Nanobody mutations against a DUF551 domain

The target is a DUF551 domain-containing protein from Enterobacterales, and the sequence used here may be a single domain of it. The site combines a patch of β-strands with nearby loops and stretches near both ends of the chain.

Target sequence: MNWIKCSERMPKHGQRVIIASVSGVTYGYYDDGRHLKKQVGKWYSGNRLLGEEATHWMPLPQPPEE

The binder is a 120-residue nanobody (VHH), starting from: QVQLVETGGGLVQAGGSLRLSCAASGNISNILVMGWFRQAPGKQRELVAAINEDGSAPYADSVKGRFTISRDNTKGSVYLQMNSLKPEDTAVYYCAALRQLSVDGFAQYWGRGTQVTVSS

Predicted structure:
Amino acid sequence: MNWIKCSERMPKHGQRVIIASVSGVTYGYYDDGRHLKKQVGKWYSGNRLLGEEATHWMPLPQPPEE
Amino acid sequence: QVQLVETGGGLVQAGGSLRLSCAASGNISNILVMGWFRQAPGKQRELVAAINEDGSAPYADSVKGRFTISRDNTKGSVYLQMNSLKPEDTAVYYCAALRQLSVDGFAQYWGRGTQVTVSS
């Protein structure tokens, strides 16, 4: 699976992904802010707010369920 | 645990080339991503390039076409070929790795950095 630019496509809300940002390469997810009045999205690394925008992401490499 | 050691930094004239190397040691299994970051004095650290196990690699826009990241999964090594260097590339370059420890467990590792200085 290739790296995806956030400018081209964002992951689904809560999808577990690898994130590239100014803070490094880490594991996390995107919260699209669906519960907020303005619906402002935020990135999380584990359970902590990342504090900056990600530039790229890719899905975790996982085997398919059968 | 993983230790990362960068080599290959130094002083070079504008237009020149350098090749950075980063060797991982310790338990190098399941390193999903390796990459290079840089920090110039007074600036925020930025991603230069990252590379996953299958060779897919994002680059910063400022280095596209000039820098090439590559990886030897067997050795746990990552490399950065830097061509057409500019004074703006002057920075400490850091190697980073993301290792998967379990389905949901990940660890991030950083090297100590290597200085790259590009003179006019």

Residues are numbered sequentially along each chain, with no antibody numbering scheme. All structures and outcomes here are predictions from a structural model, plausible but never measured. Each mutant is compared with the parent, meaning the best design up to that point.

N30M replaces an asparagine in the binder's CDR1. The starting design has no reliable pose on the target, so Asn30 has no contacts that can be assigned. The prediction is no gain and no loss. The mutant cannot be placed with confidence either, and the parent stays.

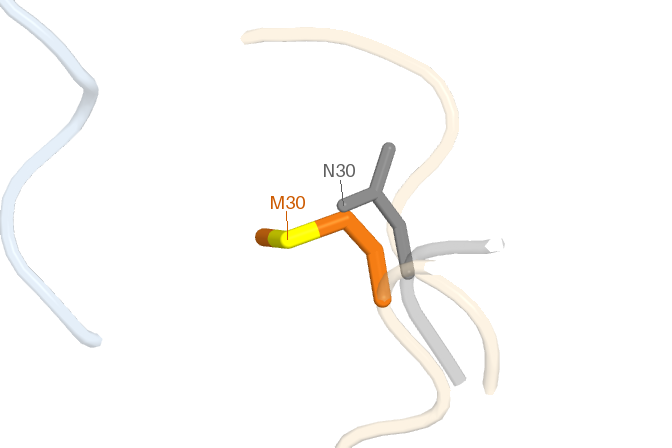
Close-up of N30M, with the old side chain gray and the new one orange; target residues are blue in these views, but none is near enough to appear here. These views use one predicted model apiece and draw its polar contacts as dashes; the text goes by what most predictions agree on, which may be fewer bonds.

F106L swaps an aromatic ring in CDR3, whose partners are likewise unknown, for a smaller branched side chain. The predicted effect is to reduce binding, and the mutation is dropped. Losing hydrophobic surface may matter, but without a dependable pose that remains a guess.

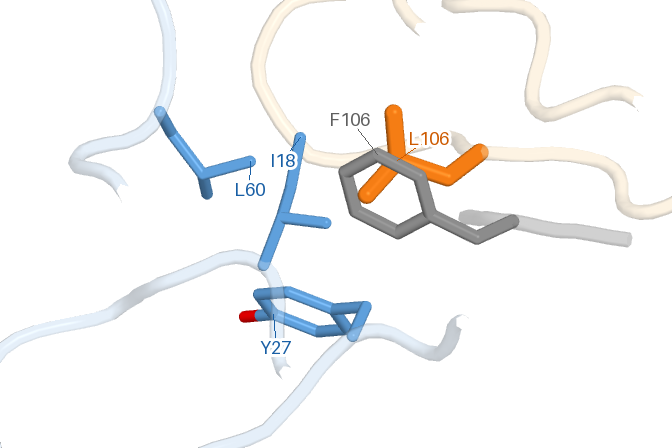
F106L with the target's Ile18, Tyr27 and Leu60.

D104I removes a negative charge from CDR3, where Asp104 has no assignable partner. The mutant is expected to bind about as well as the parent. Ile104 rests against the target's Tyr27, a reasonable neighbor for a hydrophobic side chain, but the contact brings no clear advantage and the mutation is not kept.

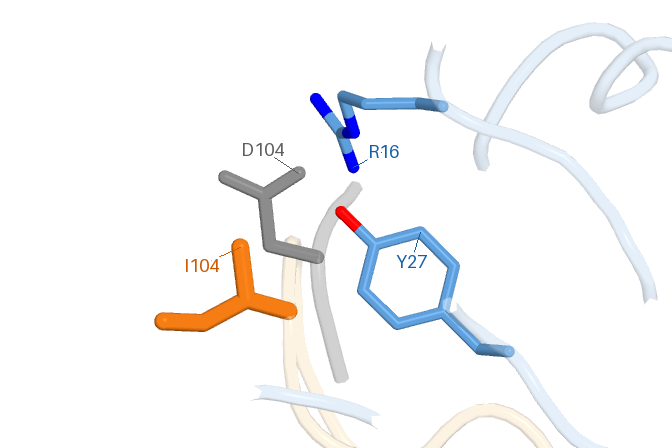
D104I with the target's Arg16 and Tyr27.

Y59R and L98D together put a positive charge in CDR2 and a negative one in CDR3, replacing two residues with no defined contacts. This mutant is discarded, as it is predicted to bind worse. Its pose is still uncertain, and the loss cannot be assigned to either mutation.

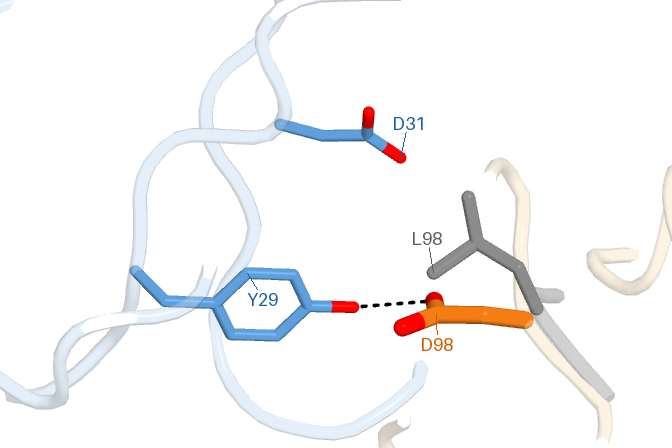
L98D with the target's Tyr29 and Asp31, the parent overlaid on the mutant's pose.

A50Q and D104H enlarge a small CDR2 residue and replace the CDR3 aspartate with histidine, again with no known contacts to lose. Modelled binding falls relative to the parent, so neither is retained. No trustworthy pose emerges to explain why.

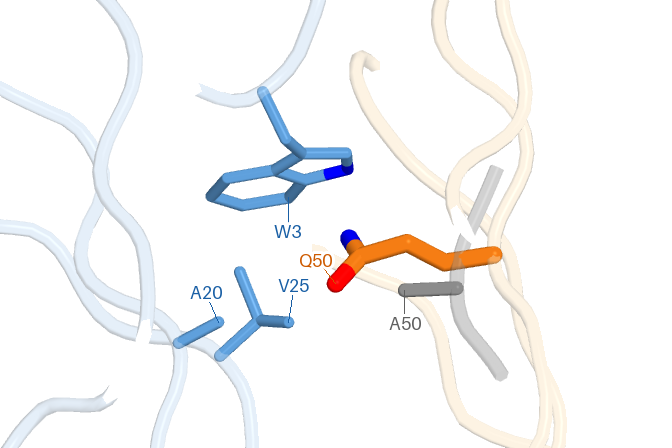
A50Q with the target's Trp3, Ala20 and Val25.

Q100R replaces a CDR3 glutamine, so far without identifiable partners, with a longer, positively charged side chain. The mutant is predicted to bind better and becomes the parent. The nanobody now has a defined pose, in which Arg100 lies against the target's Leu60 and Pro63 and hydrogen-bonds to the backbone of Pro61. Arginine probably suits this proline-rich stretch because its stem can cover nonpolar surface while its tip donates a hydrogen bond to a backbone carbonyl.

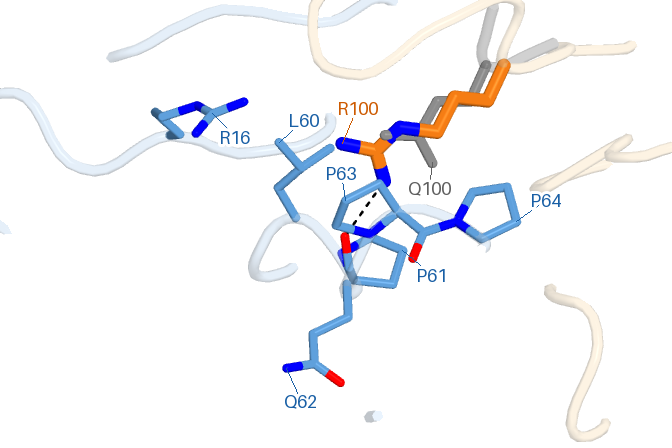
Q100R with the target's Arg16 and the stretch from Leu60 to Pro64.

L98D is next tested alone, in a parent where the binder's Leu98 sits on the target's Ile18, Val25 and Thr26. The prediction is much weaker binding, and the mutation is rejected. The defined pose disappears. A carboxylate on this largely hydrophobic strand surface would probably have to shed water with little in return, besides giving up leucine's packing.

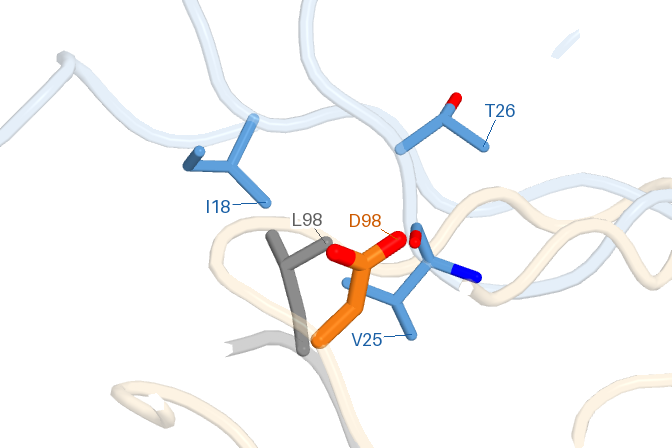
L98D, overlaid on the parent's pose, with the target's Ile18, Val25 and Thr26.

P58K and R100K introduce two lysines. In CDR2, Pro58 rests on the target's Trp3 and His56, while Arg100 holds the stretch from Leu60 to Pro63. The pair sharply reduces predicted binding and is dropped. The mutant has no reliable pose. Lysine may be too long for position 58, or a poor substitute for arginine's flat, multi-donor tip, but the two effects cannot be separated.

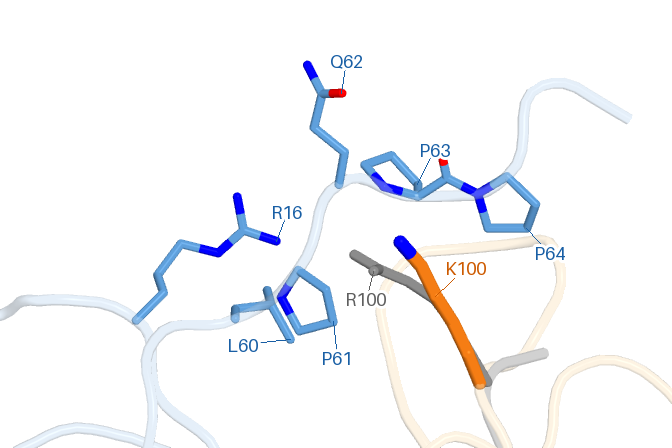
R100K, overlaid on the parent's pose, with the target's Arg16 and Leu60 to Pro64.

N52S shortens a CDR2 residue that hydrogen-bonds to the backbone of the target's Met1 and touches Met58. The mutant is expected to bind about equally, and the parent is unchanged. Ser52 keeps the Met58 contact but loses the hydrogen bond, while the backbone of the binder's Val103 gains one to the target's Arg16. Either the two changes offset each other or the original bond contributes little.

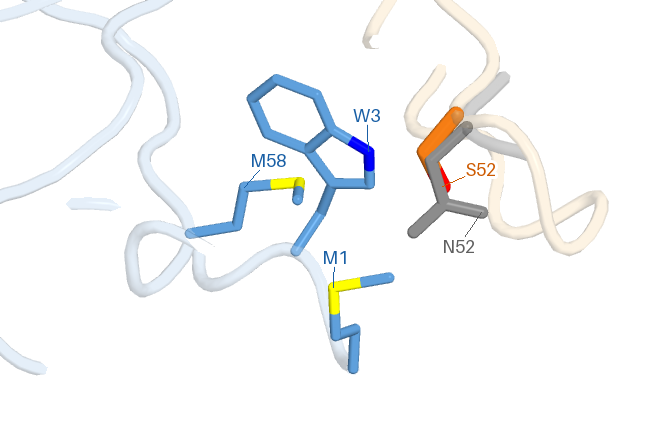
N52S with the target's Met1, Trp3 and Met58.

R100M replaces the arginine that touches the target's Leu60, Pro61 and Pro63 with a long, uncharged side chain. Predicted binding is worse, so Arg100 stays. The pose becomes uncertain again. Methionine can imitate arginine's stem but cannot donate its hydrogen bond, which suggests that nonpolar contact alone is insufficient here.

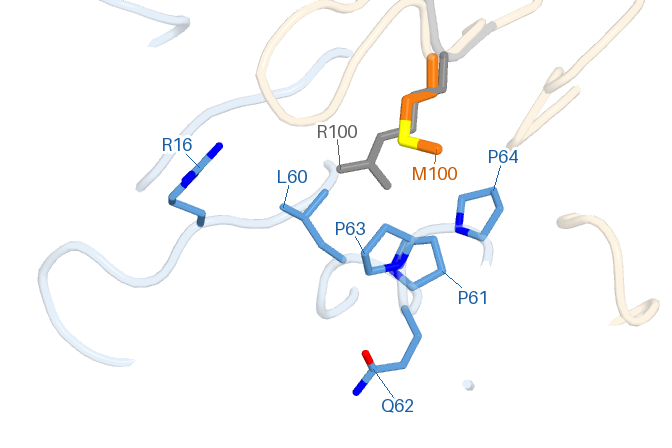
R100M with the target's Arg16 and Leu60 to Pro64.

P58A and D104M change the proline on the target's Trp3 and His56 and the aspartate that now forms a salt bridge with the target's Arg16. Together they improve predicted binding, and both are carried forward. Ala58 keeps the same two partners, and the binder's Ala50 now also meets Trp3. Met104 gives up the salt bridge and only grazes Tyr27. Removing the proline may let CDR2 settle around the tryptophan, though neither mutation can be credited alone. The salt bridge appears to be dispensable.

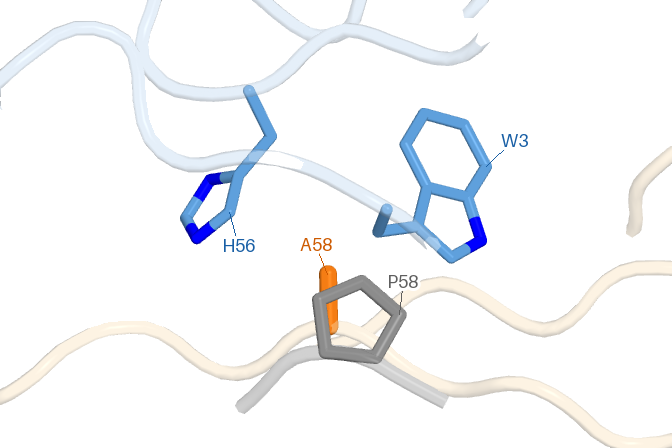
P58A with the target's Trp3 and His56.

L32F and L98R enlarge two binder leucines. Leu32 in CDR1 makes only glancing contact with the target's Ile18, whereas Leu98 covers Ile18, Val25 and Thr26. The mutant is expected to bind far worse and is set aside. It has no dependable pose. The result fits the earlier sign that position 98 tolerates charge poorly, although crowding by Phe32 could also contribute.

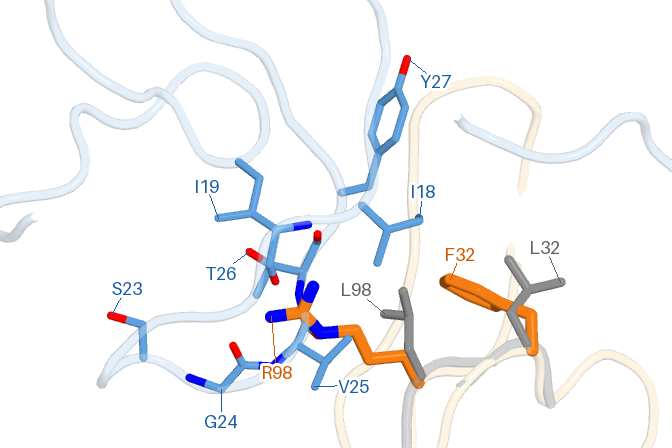
L32F and L98R, overlaid on the parent's pose, with the target's Ile18, Ile19 and Ser23 to Tyr27.

N30M and Y59K alter two residues at the edge of the interface, where Asn30 brushes the target's Pro64 and Tyr59 brushes His56. This mutant is a keeper, with better predicted binding, and becomes the parent. Met30 packs against Pro64, while Lys59 stays marginal. Elsewhere, the binder's Ser56 moves a hydrogen bond from the backbone of the target's Met1 to that of Trp3, and Met104 comes to rest on Arg16. Methionine is a plausible partner for a proline ring, and may help only once the nanobody has a settled pose, since N30M made no difference at the start. A contribution from Y59K cannot be excluded.

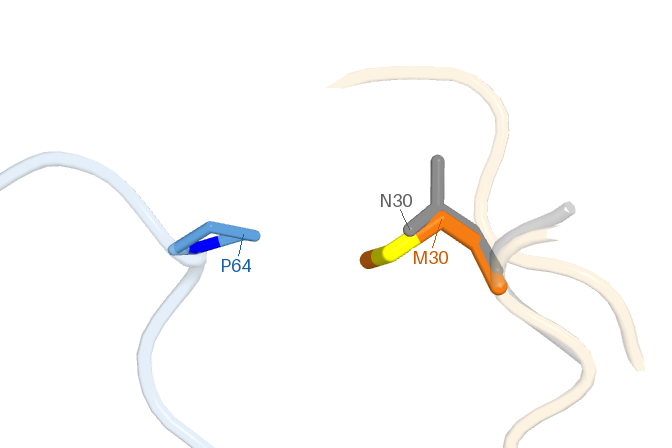
N30M with the target's Pro64.

L98F keeps position 98 hydrophobic but puts a ring where leucine meets the target's Ile18, Val25 and Thr26. The computed effect is a large drop in binding, and Leu98 is retained. Phe98 keeps all three partners and adds Tyr27, so the contacts alone do not explain the loss. The rigid ring may fit this space less well than leucine does.

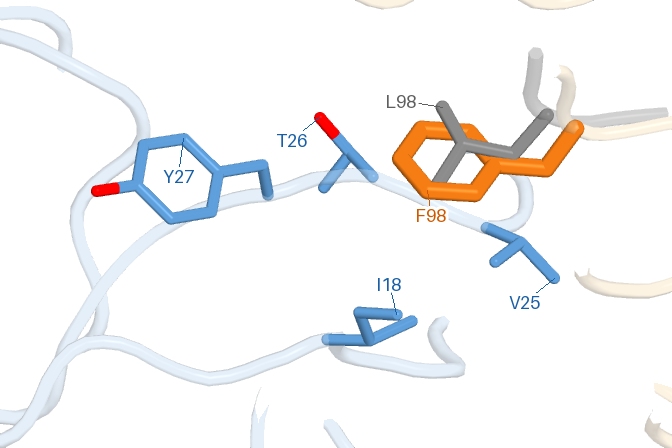
L98F with the target's Ile18, Val25, Thr26 and Tyr27.

R100Y puts an aromatic residue in place of the arginine, which in this parent bonds to the backbone of the target's Pro61 and lies on Pro63. The mutant is predicted to bind much worse and is not kept. Tyr100 rests on Pro63 and Pro64, but the Pro61 hydrogen bond is gone. Other binder contacts shift too: Ser56 switches back from Trp3 to Met1, Gln108 leaves Gly24, and Phe106 picks up Ile18. Aromatic rings often pair well with proline, yet here that seems not to replace arginine's polar anchor.

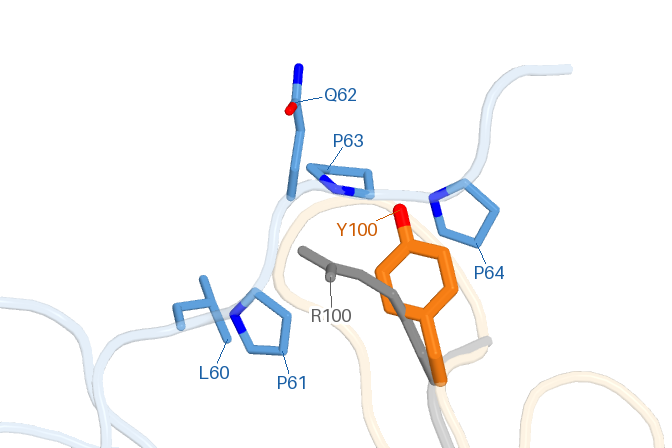
R100Y with the target's Leu60 to Pro64.

R100V substitutes a short, branched side chain for the same arginine on the target's Pro61 and Pro63. It too is dropped, with far weaker predicted binding. Val100 makes no steady contact with the target. The binder's Met30 loses Pro64 and Met104 loses Arg16, although Leu32 gains Met58. Valine apparently lacks both the reach and the hydrogen-bond donor that this position needs.

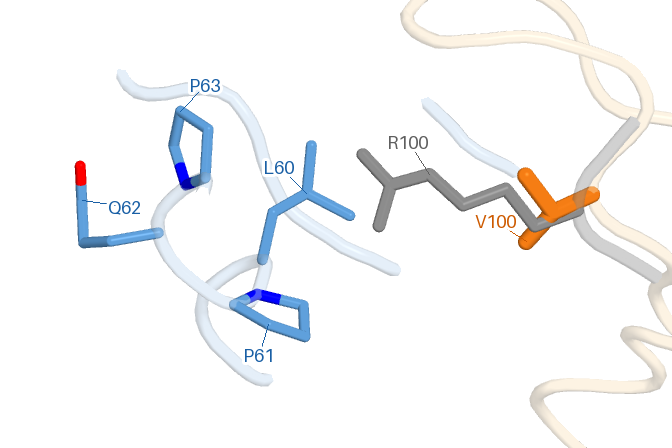
R100V with the target's Leu60 to Gln62 and Pro63.

F106W enlarges the CDR3 ring that lies against the target's Tyr27 and Leu60. The change reduces predicted binding, and the parent stands. Trp106 keeps both partners and adds Ile18, and the binder's Leu32 gains Met58. However, Ser56 again trades its Trp3 hydrogen bond for one to Met1, and Met104 leaves Arg16. The larger ring may nudge the whole nanobody out of place. Since leucine also fared worse, in the starting design, phenylalanine seems the best size of the three.

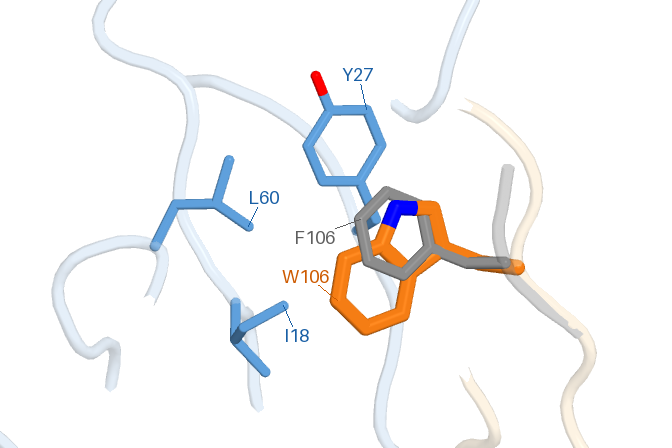
F106W with the target's Ile18, Tyr27 and Leu60.

S56N lengthens a CDR2 serine that hydrogen-bonds to the target's Asn2 and makes two hydrogen bonds involving backbone atoms with Trp3. The mutant is expected to bind better and is kept. Asn56 preserves all these bonds and also packs against Asn2. The amide probably helps by covering more of the target's N-terminal segment while remaining polar enough to sustain the network.

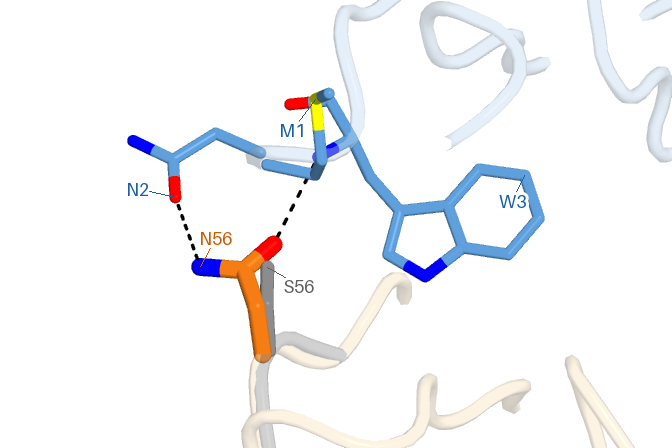
S56N with the target's Met1, Asn2 and Trp3.

The best design overall carries N30M, S56N, P58A, Y59K, Q100R and D104M. It is predicted to bind far better than the starting nanobody, with moderate confidence in the modelled interface.

Final sequence: QVQLVETGGGLVQAGGSLRLSCAASGNISMILVMGWFRQAPGKQRELVAAINEDGNAAKADSVKGRFTISRDNTKGSVYLQMNSLKPEDTAVYYCAALRRLSVMGFAQYWGRGTQVTVSS

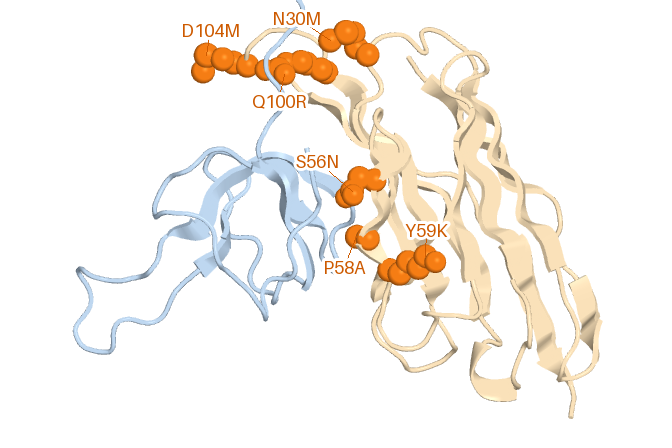
The final complex, with the target pale blue, the binder pale orange and the side chains that differ from the start as orange spheres.

The predictions favor a binder that covers the target's hydrophobic strands and holds the segments near both chain ends with hydrogen bonds. The clearest preferences are in CDR3. Binder position 100 calls for arginine, reaching the target's Pro61 backbone and lying along Pro63. Position 98 calls for leucine on Ile18, Val25 and Thr26, and position 106 for phenylalanine against Tyr27 and Leu60.

In CDR2, the model favors asparagine at 56, bonded to the target's Asn2 and Trp3. Alanines at 50 and 58 against Trp3, and methionine at CDR1 position 30 against Pro64, also suit the interface, though the gains at 58 and 30 come from paired mutations. Positions 52 and 104 appear more tolerant. The binder's Val33, Phe37, Arg45, Gln108 and Trp110 cover the target from Val22 to Val25, and Asp61 forms a salt bridge with the target's Lys5, but these positions are untested.

The changes to avoid, by these predictions, are a charge or an aromatic ring at 98, a side chain at 100 that lacks arginine's reach and donor tip, and a smaller or larger replacement for Phe106. Touching more target residues is not enough, since larger rings at 98 and 106 both add partners yet lower predicted binding.